The target was a BrnT family toxin from Pseudomonas.

Target sequence: MLIIYCGYDNRIRITYDPAKDACNVEERGLPFALVRDFEWSTALILEDDRFGYGKCRYRAMGYIGVRLHVVVFTPRGDAVHVISLRKANKREVKNYDQETQP

Starting nanobody, numbered sequentially along the chain: QVQLQESGGGLVQAGGSLRLSCAKSGRAFSLNDMGWFRQAPGKEREFVAAIRLIFGTTNYADSVKGRFTILRDKGMNTAYLQMNSLEPEDTAVYYCAATNAFTNDLSDAQFWGQGTQVTVSS

Here is the predicted structure of the unmutated complex.
Amino acid sequence: MLIIYCGYDNRIRITYDPAKDACNVEERGLPFALVRDFEWSTALILEDDRFGYGKCRYRAMGYIGVRLHVVVFTPRGDAVHVISLRKANKREVKNYDQETQP
Amino acid sequence: QVQLQESGGGLVQAGGSLRLSCAKSGRAFSLNDMGWFRQAPGKEREFVAAIRLIFGTTNYADSVKGRFTILRDKGMNTAYLQMNSLEPEDTAVYYCAATNAFTNDLSDAQFWGQGTQVTVSS
Repeated sequence: MLIIYCGYDNRIRITYDPAKDACNVEERGLPFALVRDFEWSTALILEDDRFGYGKCRYRAMGYIGVRLHVVVFTPRGDAVHVISLRKANKREVKNYDQETQP
Repeated sequence: QVQLQESGGGLVQAGGSLRLSCAKSGRAFSLNDMGWFRQAPGKEREFVAAIRLIFGTTNYADSVKGRFTILRDKGMNTAYLQMNSLEPEDTAVYYCAATNAFTNDLSDAQFWGQGTQVTVSS
């Protein structure tokens, strides 16, 4: 972690597999580039160990614009490597509100 | 509200080891950056170590490199500071700091612990 001066660029790098991005656009209309606008400071992030993956995966629930989304990603270096992106369903919105309500 | 609870401080002889813990409690957004600062009497607070929880990437003050290790748990709710080869100069109140943002300057963190005293006797 850097001890960094005010005004330094702190934007998170995003990477992804272009083929997976194209599939997500086809199926959901959501290009992975939208993750650049993902609101990390208000996100809920959990380790995603479904199916016993050999790789570290995370599931982040957070806003892109006014709509809650779910991003599945894996960290690679200092980048977020996006695996999937979708809108959150009603149950997930309810759980998010419950977990983040002051 | 988010609260940070430090533990693990105390008195230790030079050359000894301590492990500090900082645990998040309360409802909150996920923490992204956590770290430790310390303040000795009559001195300014200084950075010790930080970890970016998602990536596991770490940064250390030069004075502690090779002796201190910052660690995280897999739930991303707790950070640890393993302090080895302690010296009298390490005597200070150690403060945990955390933020739910990715920050370039952890000294501006939103959340701070109350501090835990570490005293290293010669």

All structures and effects on binding described here were predicted by computation, not measured in a laboratory.

## Design 1: I54→T

The substitution I54→T in the binder's CDR2 ranked far worse than the starting design. Isoleucine had rested against the target's W40, I45 and F73, whereas the threonine variant could not be placed reliably. A smaller, more polar side chain probably suited this hydrophobic patch poorly.

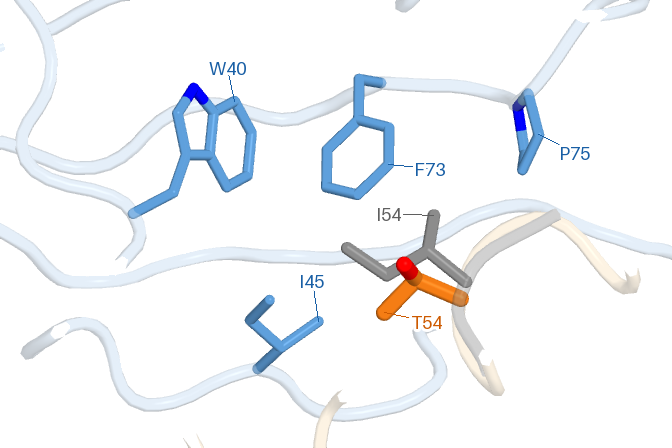
I54→T beside target W40, I45, F73 and P75, with the old side chain gray, the new one orange and target residues blue. Dashes in these pictures mark polar contacts in a single prediction; the text counts only contacts that most of the models share.

## Design 2: S30→R

In CDR1, S30→R was expected to hurt binding relative to the start. Serine had hydrogen-bonded to the backbone of target A43 and I45 while touching L44 and I45. The variant's binding position was uncertain, but arginine may have been too bulky for so close an approach to the target's main chain.

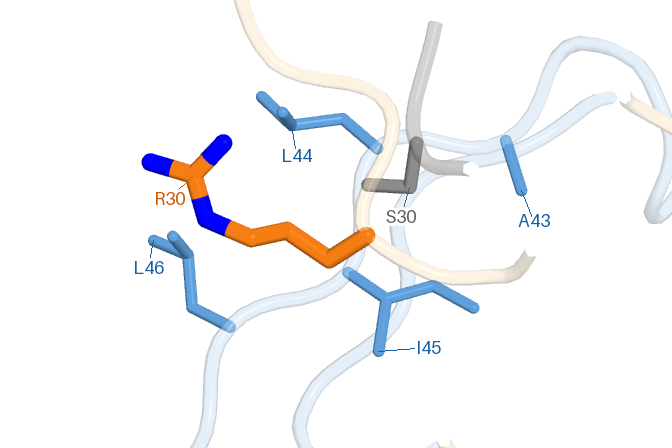
S30→R with target A43, L44, I45 and L46.

## Design 3: R52→M

R52→M in CDR2 ranked worse than the start. Arginine had made no consistent contact with the target, and methionine yielded no dependable model of the complex, so the contacts did not explain the loss.

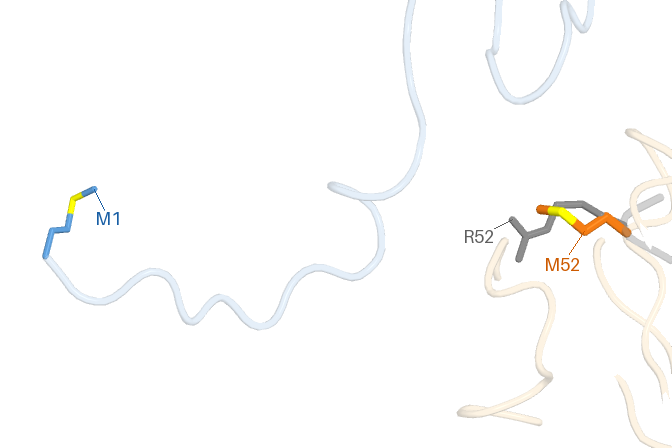
R52→M with target M1.

## Design 4: F102→Y

With F102→Y in CDR3, the design ranked worse, and the start remained the running best. Phenylalanine had lain against target I12 and W40. Tyrosine adds a hydroxyl that may have been costly to bury in this nonpolar site, though the variant's placement was too uncertain to show it.

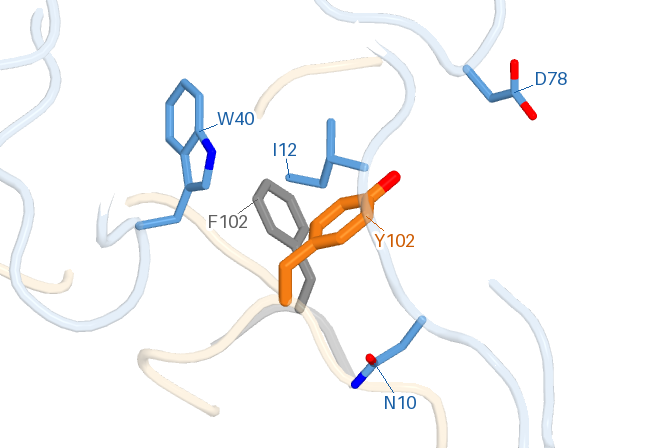
F102→Y laid onto the earlier design's pose, near target N10, I12, W40 and D78.

## Design 5: N32→K

N32→K in CDR1 ranked better and became the running best. Lysine kept asparagine's hydrogen bond to the backbone of target W40 and added packing against W40 and I45. Its long hydrocarbon stem plausibly let it cover nonpolar surface while its tip still reached the backbone.

Elsewhere, binder I54 gained contact with target Y58, and binder R27 traded a hydrogen bond to the backbone of target Q98 for a salt bridge with target E99.

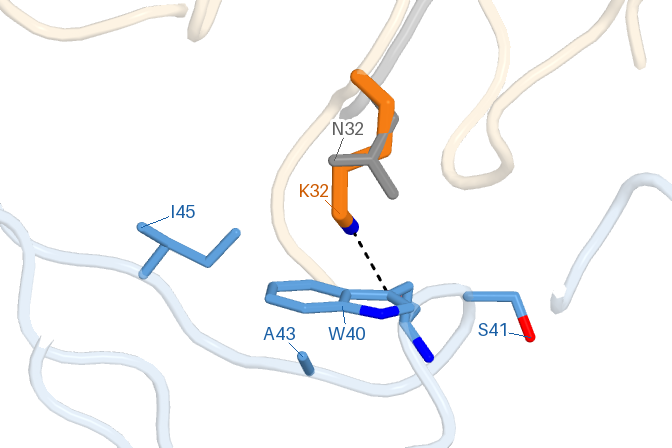
N32→K among target W40, S41, A43 and I45.

## Design 6: F29→Y and S30→Q

Together, F29→Y and S30→Q in CDR1 ranked worse than the running best. Phenylalanine had touched target T42 and T100, but tyrosine found no lasting partner. Glutamine preserved serine's contacts with target I45 but lost the backbone-to-backbone hydrogen bond with A43. Binder K32, I54 and M76 also lost packing, suggesting a looser fit for which either substitution could have been responsible.

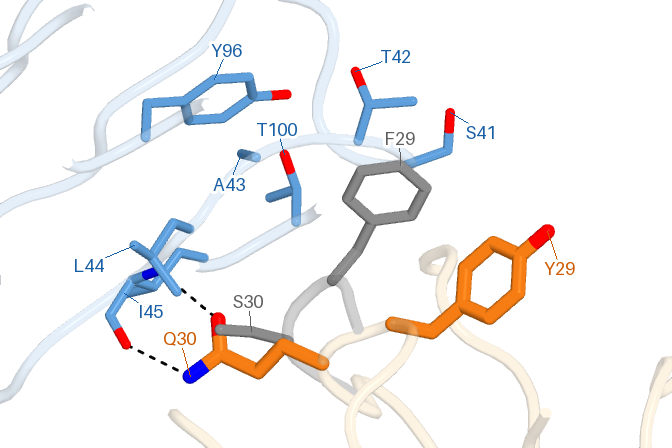
F29→Y and S30→Q with target T42, A43, I45 and T100.

## Design 7: F102→Y and N104→Y

The CDR3 pair F102→Y and N104→Y was expected to hurt binding greatly. Binder F102 had contacted target I12 and W40, while binder N104 had only grazed target Y8. The variant had no reliable placement. F102→Y had already ranked worse alone in the starting design, but the share due to N104→Y could not be separated.

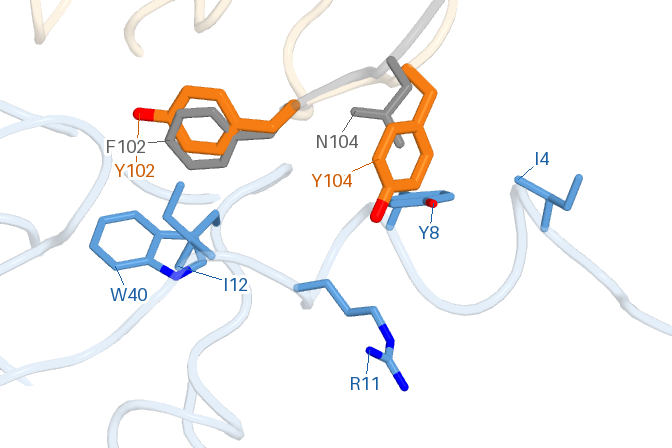
F102→Y and N104→Y laid onto the earlier design's pose, near target Y8, R11, I12 and W40.

## Design 8: D33→M

D33→M in CDR1 was expected to help, and it joined K32 in the running best. Neither side chain engaged the target consistently, and binder R27 lost its salt bridge with target E99, so the contacts did not account for the gain. Replacing a charge with a nonpolar group may have acted indirectly, through the nanobody's own packing.

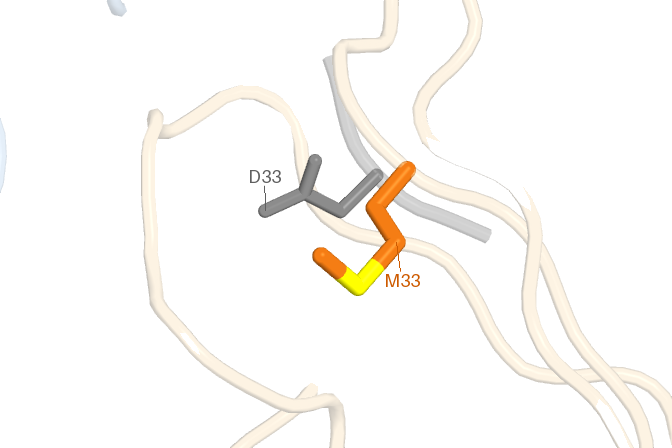
D33→M, with no target residue close enough to be drawn.

## Design 9: R52→K and I54→T

Combining R52→K with I54→T ranked far worse than the new running best. Arginine had brushed target D78, whereas lysine had no regular contact. Threonine retained packing with target Y58 and F73 and hydrogen-bonded to Y58 through its own backbone, but lost isoleucine's contacts with I45 and P75. Binder K32 also lost packing against target W40. Reduced hydrophobic coverage was a plausible cause, consistent with design 1, although R52→K may have contributed.

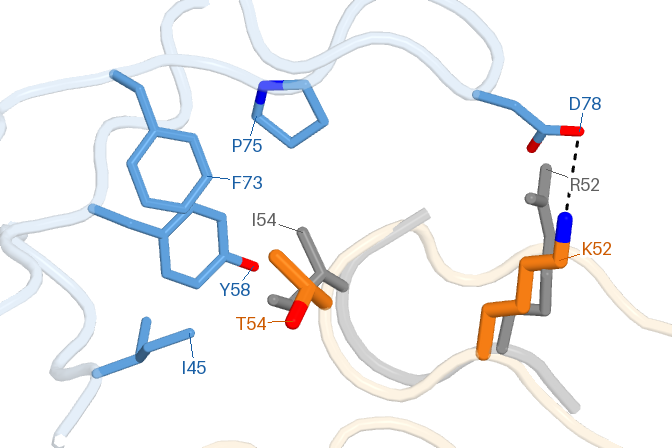
R52→K and I54→T with target I45, Y58, F73, P75 and D78.

## Design 10: K32→I and L53→W

K32→I in CDR1 with L53→W in CDR2 ranked far worse. Lysine had hydrogen-bonded to the backbone of target W40 and leaned on W40 and I45, while leucine had only skimmed target Y58. No trustworthy complex emerged. Isoleucine's side chain cannot make that hydrogen bond and tryptophan needs much more room, so either could have disturbed the fit.

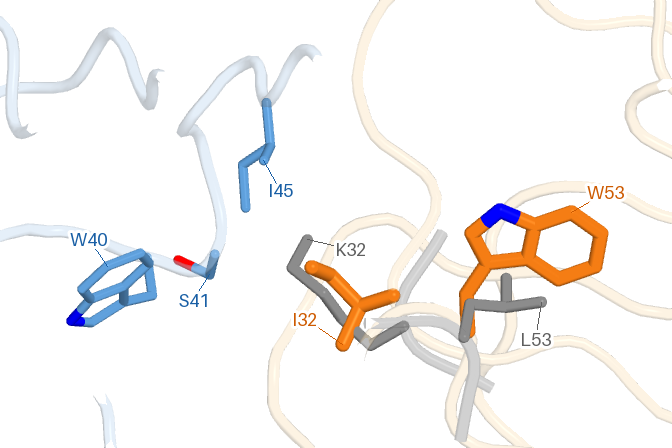
K32→I and L53→W with target W40, S41 and I45.

## Design 11: T103→W

T103→W in CDR3 was expected to hurt. Threonine had lacked a stable target contact, and tryptophan reached target D9 and R11. However, packing was lost between binder K32 and target W40, and between binder F55 and target I12. In this arrangement, the new contacts apparently did not repay the cost of fitting the large ring.

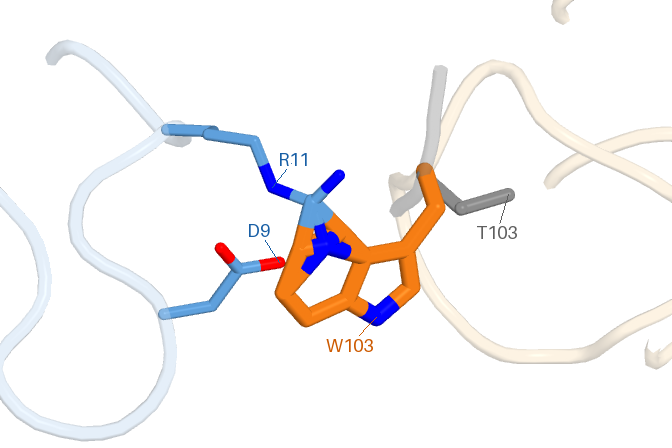
T103→W beside target D9 and R11.

## Design 12: R52→H and F55→I

The CDR2 substitutions R52→H and F55→I together ranked far worse. Arginine had made only marginal contact with target D78, but phenylalanine had covered target I12, P75, D78 and A79. Losing that broad ring may have mattered, though the variant could not be positioned with confidence and neither substitution was isolated.

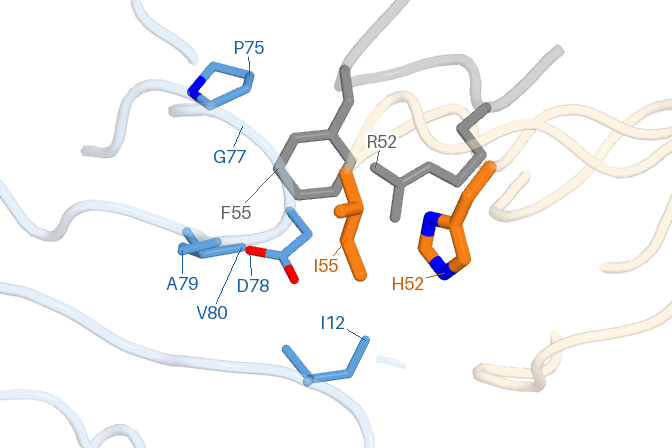
R52→H and F55→I with target I12, P75, D78 and A79.

## Design 13: D108→N

D108→N in CDR3 ranked about the same as the running best and was not kept. Neither residue had a persistent target contact, consistent with this charge mattering little to the interface.

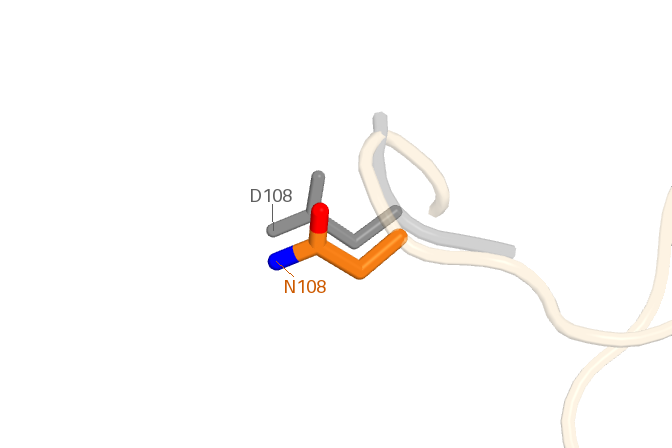
D108→N, with no target residue near enough to appear.

## Design 14: R52→V

On its own, R52→V was expected to hurt binding severely. Arginine's faint contact with target D78 hardly explained so large a drop, and the valine variant had no clear binding position. A short, branched side chain may have altered the shape of CDR2.

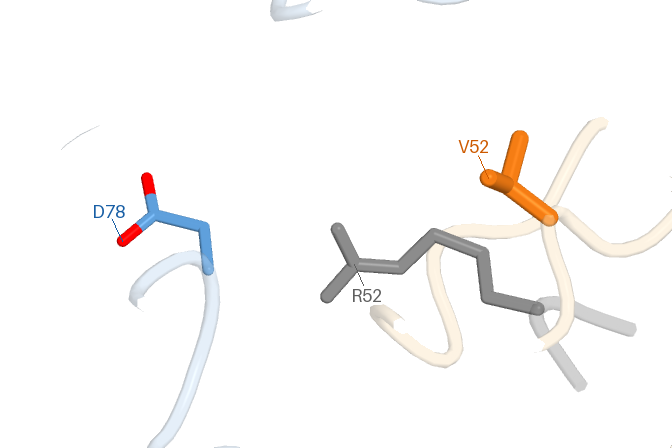
R52→V near target D78.

## Design 15: F55→V

The design carrying F55→V ranked far worse. Phenylalanine had spanned target I12, P75, D78 and A79, whereas valine left the modelled complex uncertain. Valine was probably too small to replace the flat aromatic surface, a reading that also fitted the isoleucine in design 12.

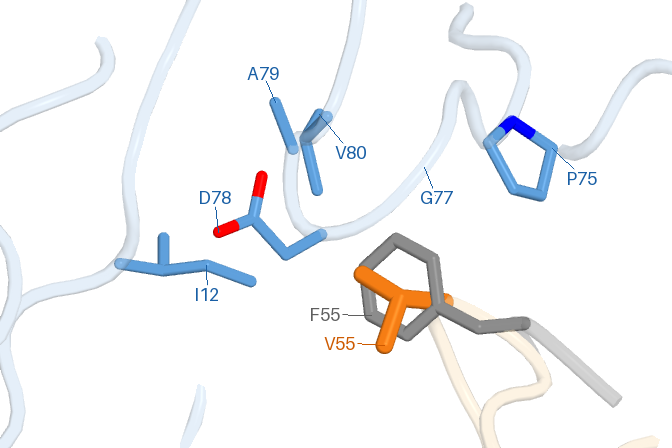
F55→V with target I12, P75, G77, D78, A79 and V80.

## Design 16: R52→H and T103→W

R52→H with T103→W ranked better, and both entered the running best. Histidine made no sustained target contact in place of arginine's light touch on D78. Unlike threonine, tryptophan lay against target R11 and I12, and it hydrogen-bonded both to R11's backbone and, through its own backbone, to R11. Binder I54 gained a hydrogen bond from its backbone to target Y58, and binder F102 reached target V80. Meanwhile, binder K32 lost packing with target W40 and I45, as did binder F55 with target I12.

T103→W alone had ranked worse in the same background, so histidine made the difference in its presence, perhaps by letting the loops settle differently. R52→H was never tried alone.

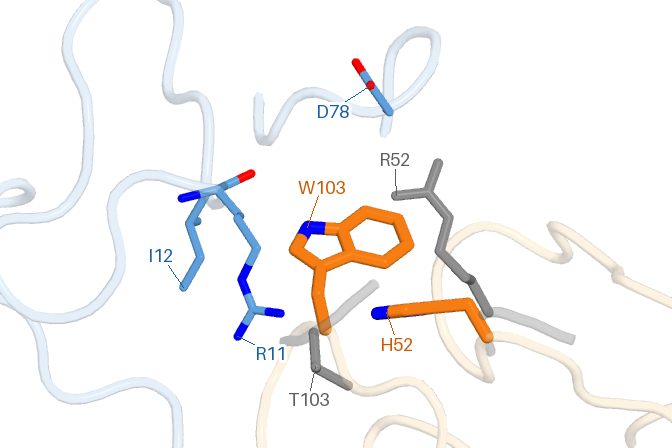
R52→H and T103→W with target R11, I12 and D78.

## Design 17: F102→L

F102→L ranked worse than this running best. Leucine still met target I12 and W40 but no longer reached V80, and neighboring binder W103 lost its hydrogen bonds and packing with target R11. Binder K32 gained contacts with target A43 and I45, evidently not enough to compensate. Phenylalanine seemed both to fill its site and to help position W103.

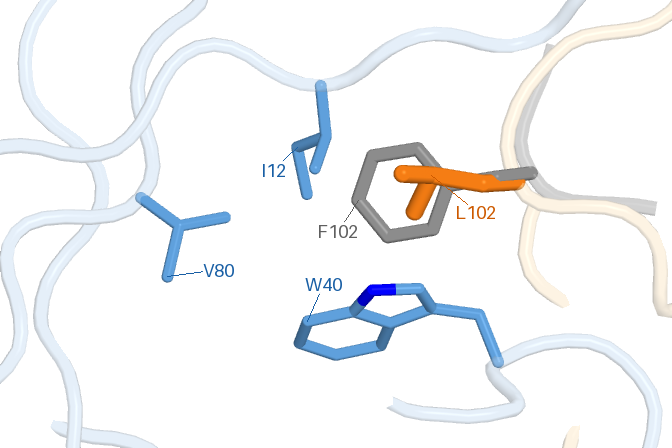
F102→L among target I12, W40 and V80.

## Design 18: L53→F

In CDR2, L53→F was expected to hurt. Both side chains only grazed target Y58, but binder W103 lost its packing with target R11 and I12 and its hydrogen bond to R11's backbone. The larger residue may have shifted how the nanobody sat.

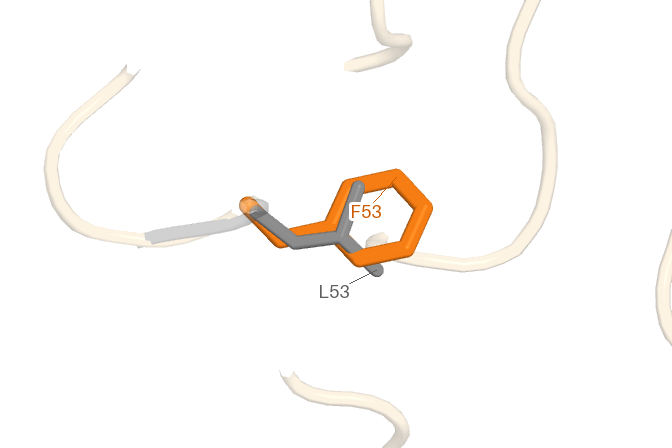
L53→F, with no target residue within drawing range.

## Design 19: L31→I

L31→I in CDR1 ranked far worse. Neither isomer contacted the target steadily, yet the backbone-to-backbone hydrogen bond between binder A28 and target E99 disappeared. Isoleucine branches closer to the main chain and may have reshaped the loop.

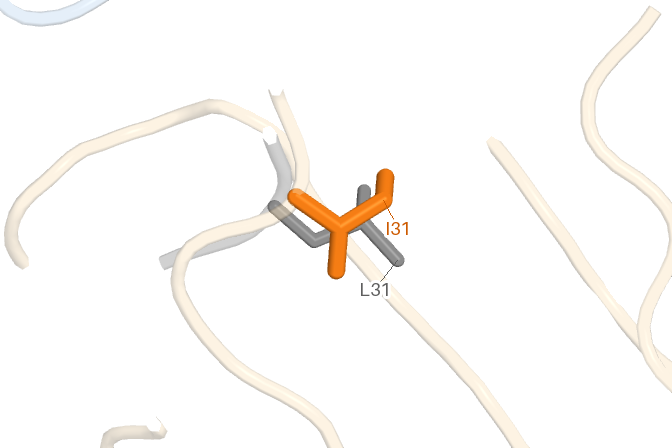
L31→I, with no target residue close enough to show.

## The overall best design

Design 16, carrying N32→K, D33→M, R52→H and T103→W, was the overall best. It ranked far better than the start, and its interface was predicted with confidence.

Final sequence: QVQLQESGGGLVQAGGSLRLSCAKSGRAFSLKMMGWFRQAPGKEREFVAAIHLIFGTTNYADSVKGRFTILRDKGMNTAYLQMNSLEPEDTAVYYCAATNAFWNDLSDAQFWGQGTQVTVSS

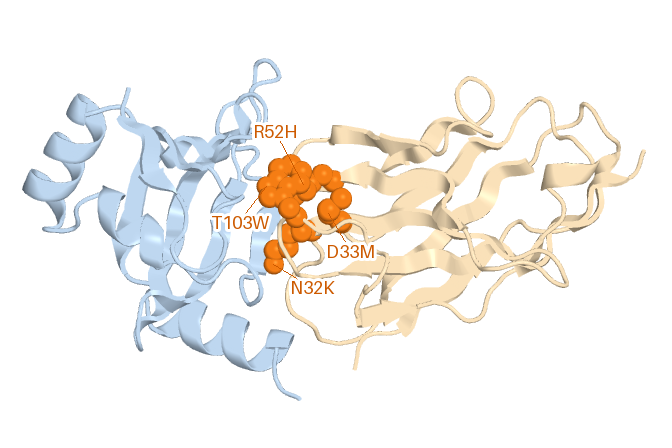
The whole final complex, with the target pale blue, the binder pale orange and side chains that differ from the start as orange spheres.

## What this target wanted from a binder

The predictions favored a hydrophobic center: binder I54 against target I45, Y58, F73 and P75, binder F55 against target P75, D78 and A79, and binder F102 against target I12, W40 and V80.

Around it, they favored hydrogen bonds to the target's backbone, from binder A28 to E99, the small S30 to A43 and I45, the long K32 to W40, and N100 to S41. Binder F29 added packing against target T42 and T100. Away from direct contact, methionine was preferred to aspartate at binder position 33. Tryptophan at 103, reaching target R11 and I12, was favored with histidine at 52 but not with arginine.

The predictions argued against smaller or more polar side chains in the hydrophobic center, bulkier ones at binder positions 30 and 53, methionine or valine at 52, and isoleucine at 31. Positions 31, 52 and 53 made little or no target contact, yet were not free to change.